Student: Our target is UDP-4-amino-4,6-dideoxy-N-acetyl-beta-L-altrosamine N-acetyltransferase from Nitrincola.

Target sequence: MTNKDLPLLLTWRNHPDIRKFMYTQHEITLSEHQNWFDKVSRDPTRQLLLYYDYYNPVGFCQFTINKHRAEWGFYLSPEATTGAGTRLGKTALNYAFDEMQLHKVSGEALDFNLPSVKFHRKLGFVDEGCLRDHAEIDGKYYDIYCFGLLKTEWHSKREKL

Starting 63-residue minibinder: MKFTVEELRELAREIAYKNKEPLMIPISPNQAEAMKKKLESLRDKFPESYEELLKIFEKRLKQ

Predicted complex (target, then binder):
């Protein structure tokens, strides 16, 4: 753990534009964030990554790994410029498939998180289902869209990005 | 002279920056081996940058 990475991630995570798409809607305290980091840092199935555009950190990505399959999650710095999301996605999926040698990456998005839905499809993820009323947020129910991407599909798709 | 995990991260960032290479860096303390492997991957891809920057980093640590 580095002291500057954790406060930076907390700042990004609590930004209204990022927080509104999270399952946990309240502002995260530094203590909560530290406890989360300590817990996930001890979990060998969890990979925590910072994405750098050139020298500066621009985004965060995490994987939860089960053998050769992983679920991913990510968010950008609120100061990220146009195109940073696609660059983060491309770099993260190359890391997953080429460096970690995964077979499949899966993702999910709340139904109202239209940017995330469009983003997964842009990267070539295949729709794998809709979990109806699967998320409860503030007493309301939302669908969850499920996405999957195979190593071979990514290697073919990344040539077009 | 051994580098800390954070010094390895900084070395990786400088190699990637010099070569305009987008970079994913492991940030958990328990990912030290992943960080070492990432640096080896960068060394293999950019061997001249690695050697040049490694010498600079070794000099900095002796101060």
């Amino acid at each position: 753990m580095t002291n500057k990475d954790l406060p930076l991630l907390l700042t990004w995570r609590n930004h209204p534009d990022i927080r509104k798409f999270m399952y946990t809607q309240h502002e995260i305290t530094l203590s909560e964030h530290q406890n989360w980091f300590d817990k996930v840092s001890r979990d060998p199935t969890r990979q925590l990554l910072l994405y750098y555009d050139y020298y500066n950190p621009v985004g965060f990505c995490q994987f939860t790994i089960n053998k050769h399959r992983a679920e991913w999650g990510f968010y950008l710095s609120p100061e990220a410029t146009t195109g940073a999301g696609t660059r983060l996605g491309k770099t993260a999926l190359n890391y997953a498939f080429d460096e970690m040698q995964l077979h499949k990456v899966s993702g999910e998005a709340l139904d109202f998180n239209l940017p995330s839905v469009k983003f997964h499809r842009k990267l070539g993820f295949v729709d794998e289902g809709c979990l109806r009323d699967h998320a409860e947020i503030d007493g309301k129910y939302y669908d969850i869209y499920c996405f999957g991407l195979l190593k071979t599909e990514w290697h073919s798709k990344r040539e077009k990005l | 002279m051994k580098f800390t995990v954070e010094e390895l991260r900084e070395l990786a960032r400088e190699i990637a920056y010099k070569n305009k290479e987008p970079l994913m860096i492991p940030i958990s303390p328990n990912q030290a081996e992943a960080m070492k492997k990432k640096l080896e991957s960068l060394r293999d891809k950019f061997p001249e940058s690695y050697e040049e920057l490694l010498k600079i980093f070794e000099k900095r640590l002796k101060q």

How does the binder sit?

Tutor: Every structure and outcome here is predicted; no binder has been made or tested. Binder L23, I25 and I27 form backbone hydrogen bonds with target Y52, L50 and L48, pairing strand with strand. Binder M24 rests in a largely hydrophobic patch, while flanking loops and helices reach target S41, Q47, Y54 and E99.

Student: Round 1 tries L23M and I25Y. Both original residues pair with the target strand, and I25 also leans on target Y52.

Tutor: The pair is predicted to be deleterious, so the start remains the current lead. Those contacts persist, leaving the decline unexplained.

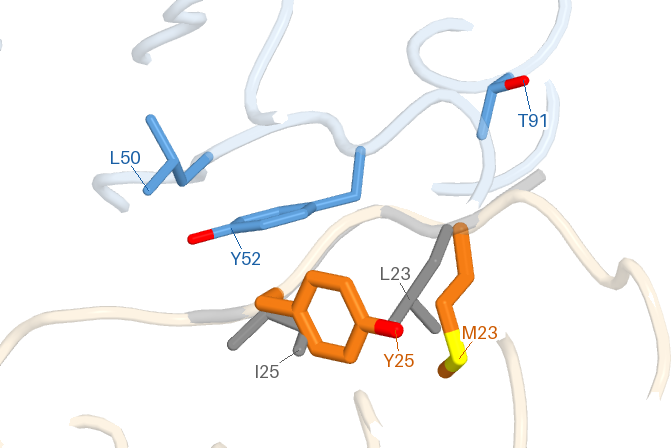
L23M and I25Y near target L50, Y52 and T91, with old side chains gray, new ones orange and target residues blue. Here and below, any dashes link polar atoms that lie close in one sampled model; the discussion ignores those that don't recur across predictions.

Student: Round 2 brings A16G and K38S. A16 has no lasting target contact; K38 forms a salt bridge with target E99.

Tutor: This is expected to be a stronger binder and becomes the current lead. S38 hydrogen-bonds to E99. A short polar group may suit that spot, though A16G could contribute.

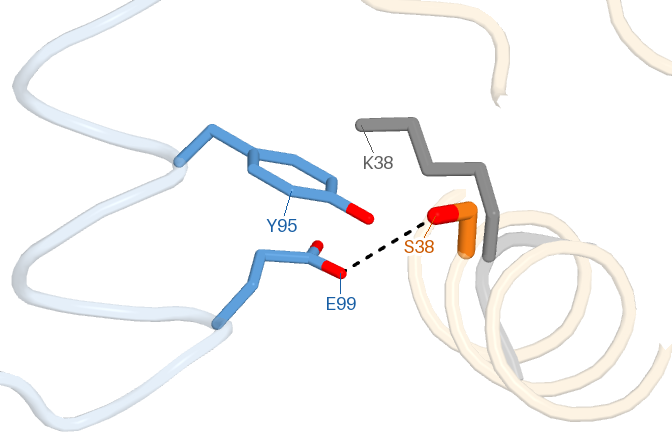
K38S beside target Y95 and E99.

Student: What about E21D and I27Q in round 3? E21 grazes target Y54, while loop residue I27 contacts target N3 and L48.

Tutor: They are predicted to be strongly deleterious. The binder cannot be placed reliably; perhaps polar glutamine suits the surface around L48 poorly.

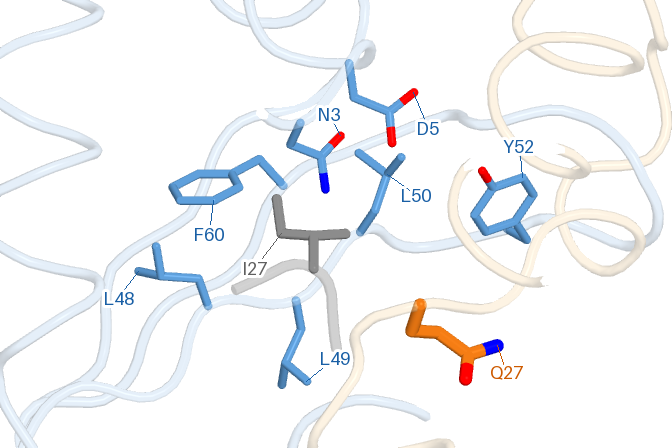
I27Q overlaid on the earlier pose, near target N3, L48 and F60.

Student: Round 4 changes both helices, with R9M and A34V. R9 brushes target M1, and A34 target Q47 and Y95.

Tutor: A much weaker binder is expected. M9 settles against M1 and V34 against Y95, while binder P22 leaves target Y54. These changes hardly explain so large a drop.

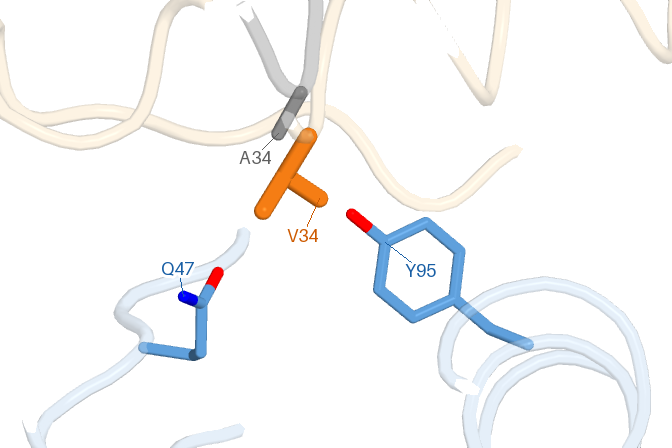
A34V with target Q47 and Y95.

Student: Round 5 has Y17F and L23Q. Y17, in the first helix, touches target Y55; L23 pairs with target Y52.

Tutor: The combination is predicted to be deleterious. Both contacts survive, so the cause is unclear.

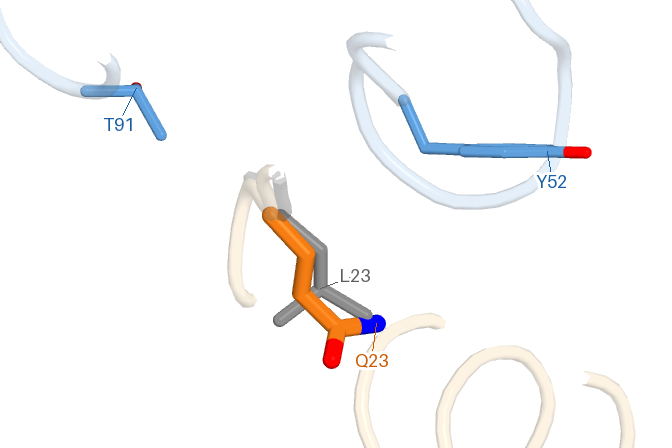
L23Q near target Y52 and T91.

Student: And when round 6 combines L23Q with E21D, at the loop position skimming target Y54?

Tutor: It is expected to bind more weakly. Strand pairing holds, and binder Y17 replaces P22 against Y54. L23Q, shared with round 5, is a suspect but never appears alone.

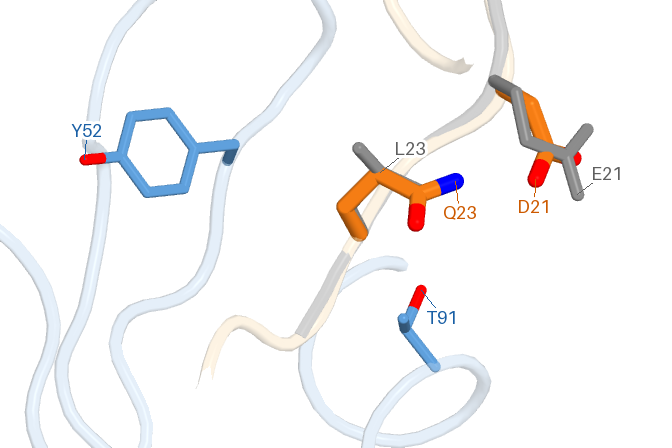
L23Q and E21D with target Y52 and T91.

Student: Round 7 puts K20E and N30D in the loops. K20 lies against target Y54, and N30 hydrogen-bonds to the backbone of target S41.

Tutor: The effect is predicted to be severely deleterious. No dependable pose emerges. Aspartate's side chain cannot donate a hydrogen bond as asparagine's can, which might matter, as might the added negative charge.

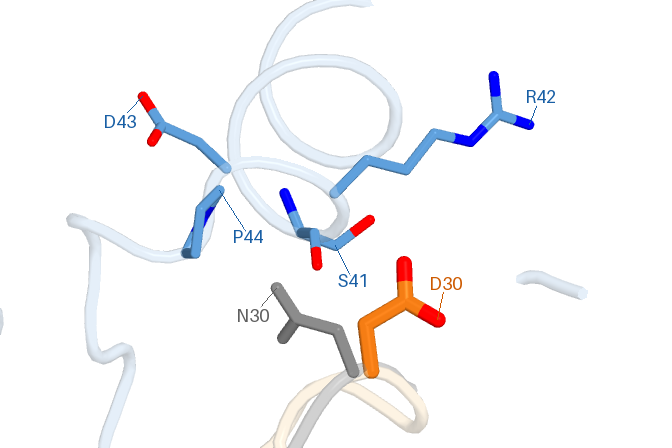
N30D near target S41, R42, D43 and P44.

Student: Round 8 tries M24V and I27W. M24 contacts target L49, Y51, C61, L88, T91, A92 and Y95; I27 meets target N3 and L48.

Tutor: This is expected to be a far weaker binder. W27 reaches widely, including target L9, W36 and F60, but V24 loses C61 and L88. Valine may underfill its site, or tryptophan may crowd its own.

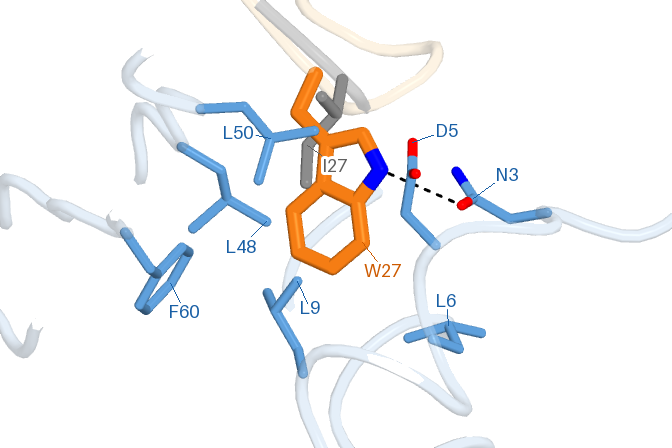
I27W among target N3, L9, L48 and F60.

Student: In round 9, what do E10I and P22N do? E10 has no stable target partner; loop residue P22 touches target Y51 and Y54.

Tutor: They are predicted to be neutral and are not kept. N22 retains Y51 and hydrogen-bonds to the Y54 backbone, possibly an even trade.

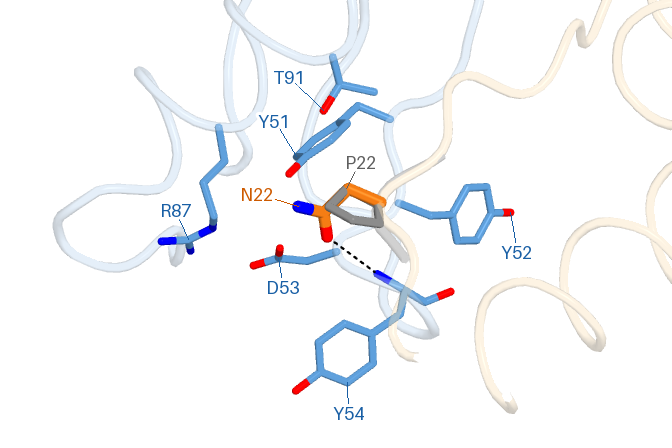
P22N near target Y51 and Y54.

Student: Round 10 places K37R and S41I in the binder's second helix. K37 lacks a steady contact, and binder S41 only grazes target E99.

Tutor: Together they are predicted to be beneficial, and both join the current lead. R37 hydrogen-bonds to the backbone of E99 and I41 rests against that glutamate, plausibly securing the helix.

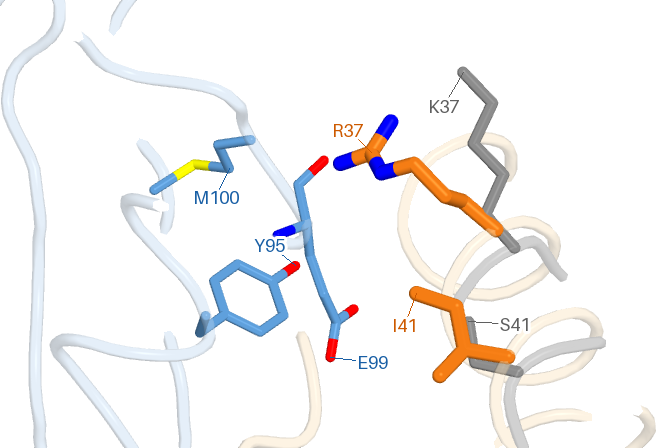
K37R and S41I beside target Y95, E99 and M100.

Student: Round 11 tries P26N and I41K. Strand residue P26 sits on target L49, and I41 on target E99.

Tutor: Weaker binding is expected. Both contacts remain, and N26 adds hydrogen bonds to target Q47 and Y95. However, binder S28 and N30 lose theirs to target S41, and binder Q31 its bond to Q47, which may outweigh the gain.

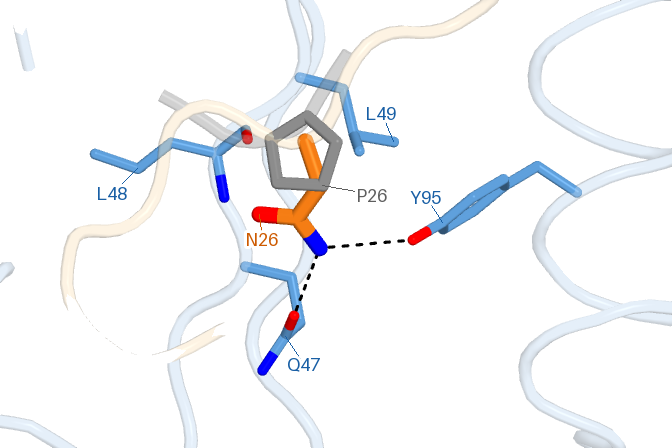
P26N with target Q47, L49 and Y95.

Student: Round 12 introduces R13G and R37M. R13 lies along target Y52, while R37 bonds to the backbone of target E99.

Tutor: These mutations are predicted to be highly deleterious. G13 loses Y52, and M37 scarcely reaches E99. Either loss could matter, and glycine may also loosen the first helix.

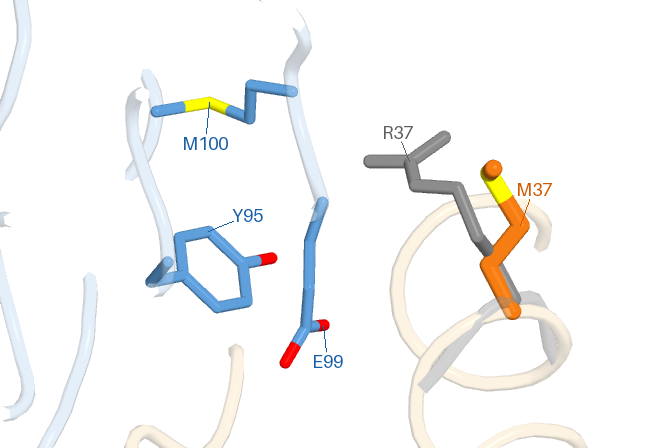
R37M near target Y95, E99 and M100.

Student: What of I27V and I41T in round 13? I27 now nestles against target F37, L48 and L50, and I41 against target E99.

Tutor: The variant is expected to be a weaker binder. V27 gains target M1 and L49 but loses target F37 and N3, and T41 hardly meets E99. The smaller side chains may fill their sites less well.

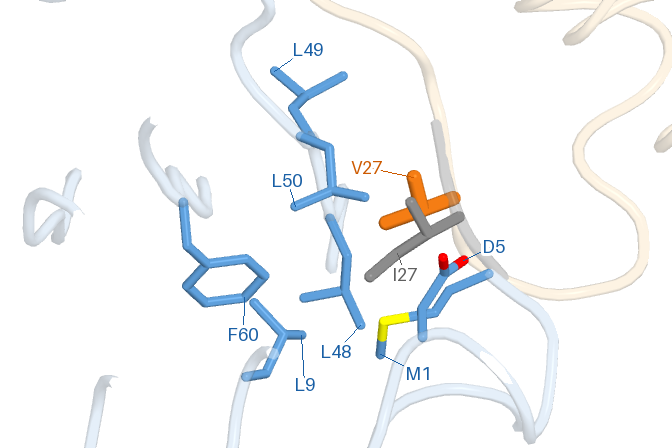
I27V among target M1, L48, L49 and L50.

Student: Round 14 combines L23K and P29A. L23 pairs with target Y52, and loop residue P29 touches target F37.

Tutor: That is predicted to be very deleterious. With no trustworthy pose, any reason is tentative, but losing proline's rigidity could unsettle the loop.

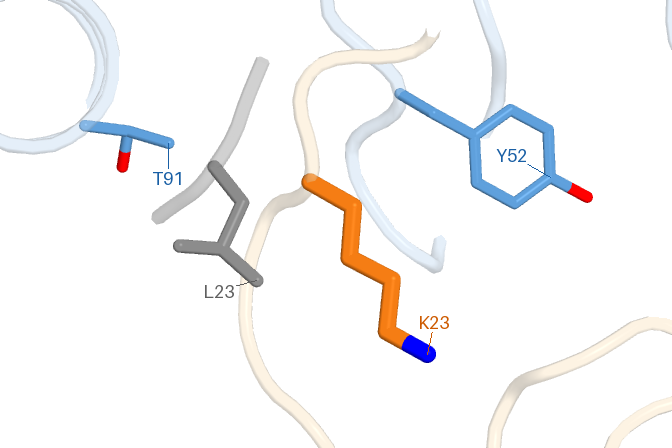
L23K beside target Y52 and T91.

Student: Round 15 has M24I and Q31Y. M24 occupies its hydrophobic patch, and loop residue Q31 hydrogen-bonds to target Q47 and L48.

Tutor: A far weaker binder is expected. Like valine, I24 misses target C61 and L88, suggesting that methionine's reach matters. Y31 also loses its hydrogen bonds, so either mutation could be responsible.

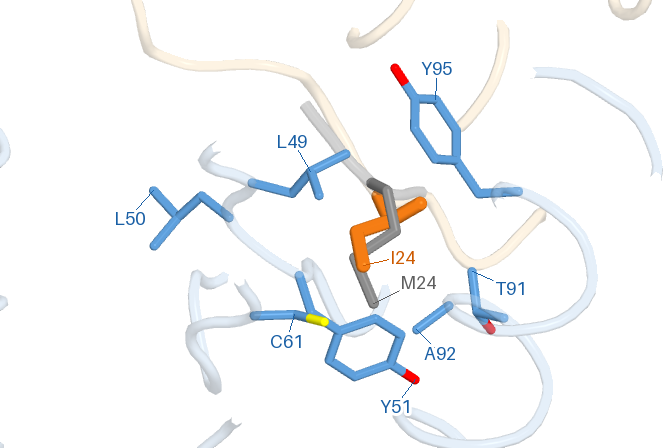
M24I among target L49, Y51, C61 and Y95.

Student: Round 16 tries K20G and Q31D, where K20 touches target Y54 and Q31 makes those same bonds.

Tutor: The pair is predicted to be beneficial and enters the current lead. D31 keeps a hydrogen bond to target Q47, while G20 has no lasting contact. The contacts don't explain the gain; glycine might ease the loop's turn.

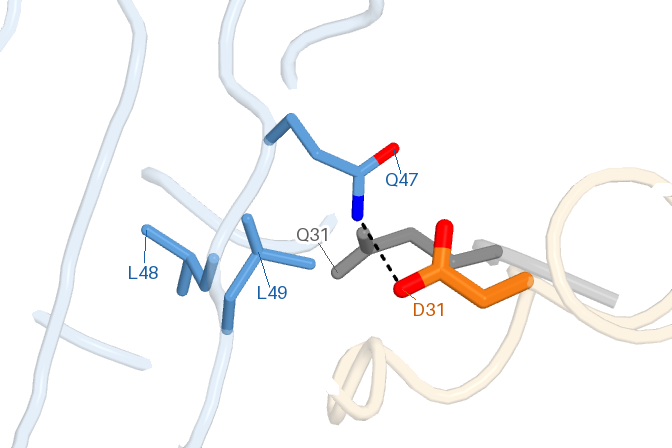
Q31D near target Q47, L48 and L49.

Student: Round 17 brings E6N and R37N. E6, in the first helix, forms a salt bridge with target K4; R37 bonds to the backbone of target E99.

Tutor: The predicted effect is neutral, so the current lead stands. The salt bridge goes, but N37 preserves the backbone bond, suggesting that arginine itself is not essential there.

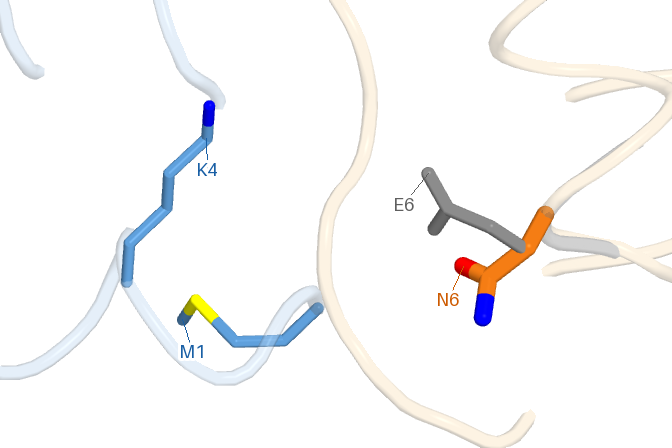
E6N beside target M1 and K4.

Student: And M24W with I27W in round 18? M24 reaches target C61 and L88 in its patch; I27 touches target F37, L48 and L50.

Tutor: This is expected to be a much weaker binder. It has no reliable placement, perhaps because two bulky rings cannot fit while the strands stay paired.

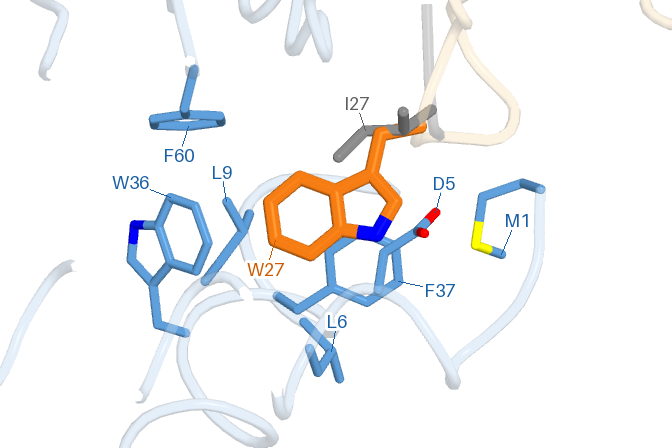
I27W near target L9, W36, F37 and F60.

Student: Which design comes out best overall?

Tutor: The round 16 design, carrying A16G, K20G, Q31D, K37R, K38S and S41I. It is expected to be a far stronger binder than the start, with a confidently modelled interface.

Final sequence: MKFTVEELRELAREIGYKNGEPLMIPISPNDAEAMKRSLEILRDKFPESYEELLKIFEKRLKQ

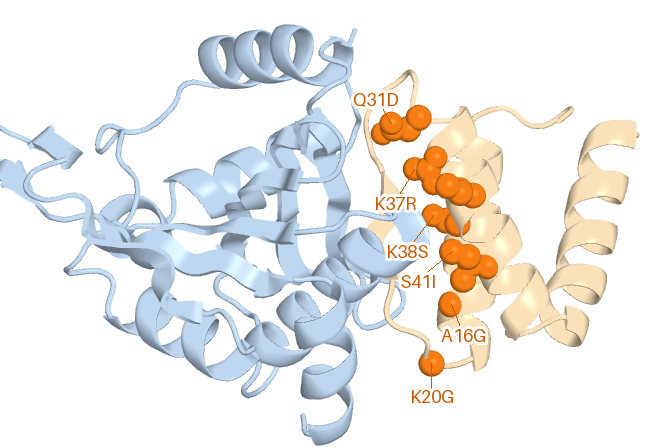
The final complex, with the target pale blue, the binder pale orange and side chains that differ from the start as orange spheres.

Student: What does this target want from a binder?

Tutor: The predictions favor backbone pairing with target L48, L50 and Y52, with a long, flexible methionine at binder position 24 and a medium-sized hydrophobic isoleucine at 27. Around them, they favor keeping binder R13, L23, P26, P29 and N30, with a hydrogen-bond partner for target Q47 at position 31. Facing target E99, they favor hydrogen-bonding side chains at binder 37 and 38 and isoleucine at 41.

They disfavor beta-branched residues at 24, tryptophan at 24 or 27, and smaller or polar replacements at 27. Extra contacts alone do not ensure better predicted binding. Because every round changes two residues, these preferences for single positions remain inferences.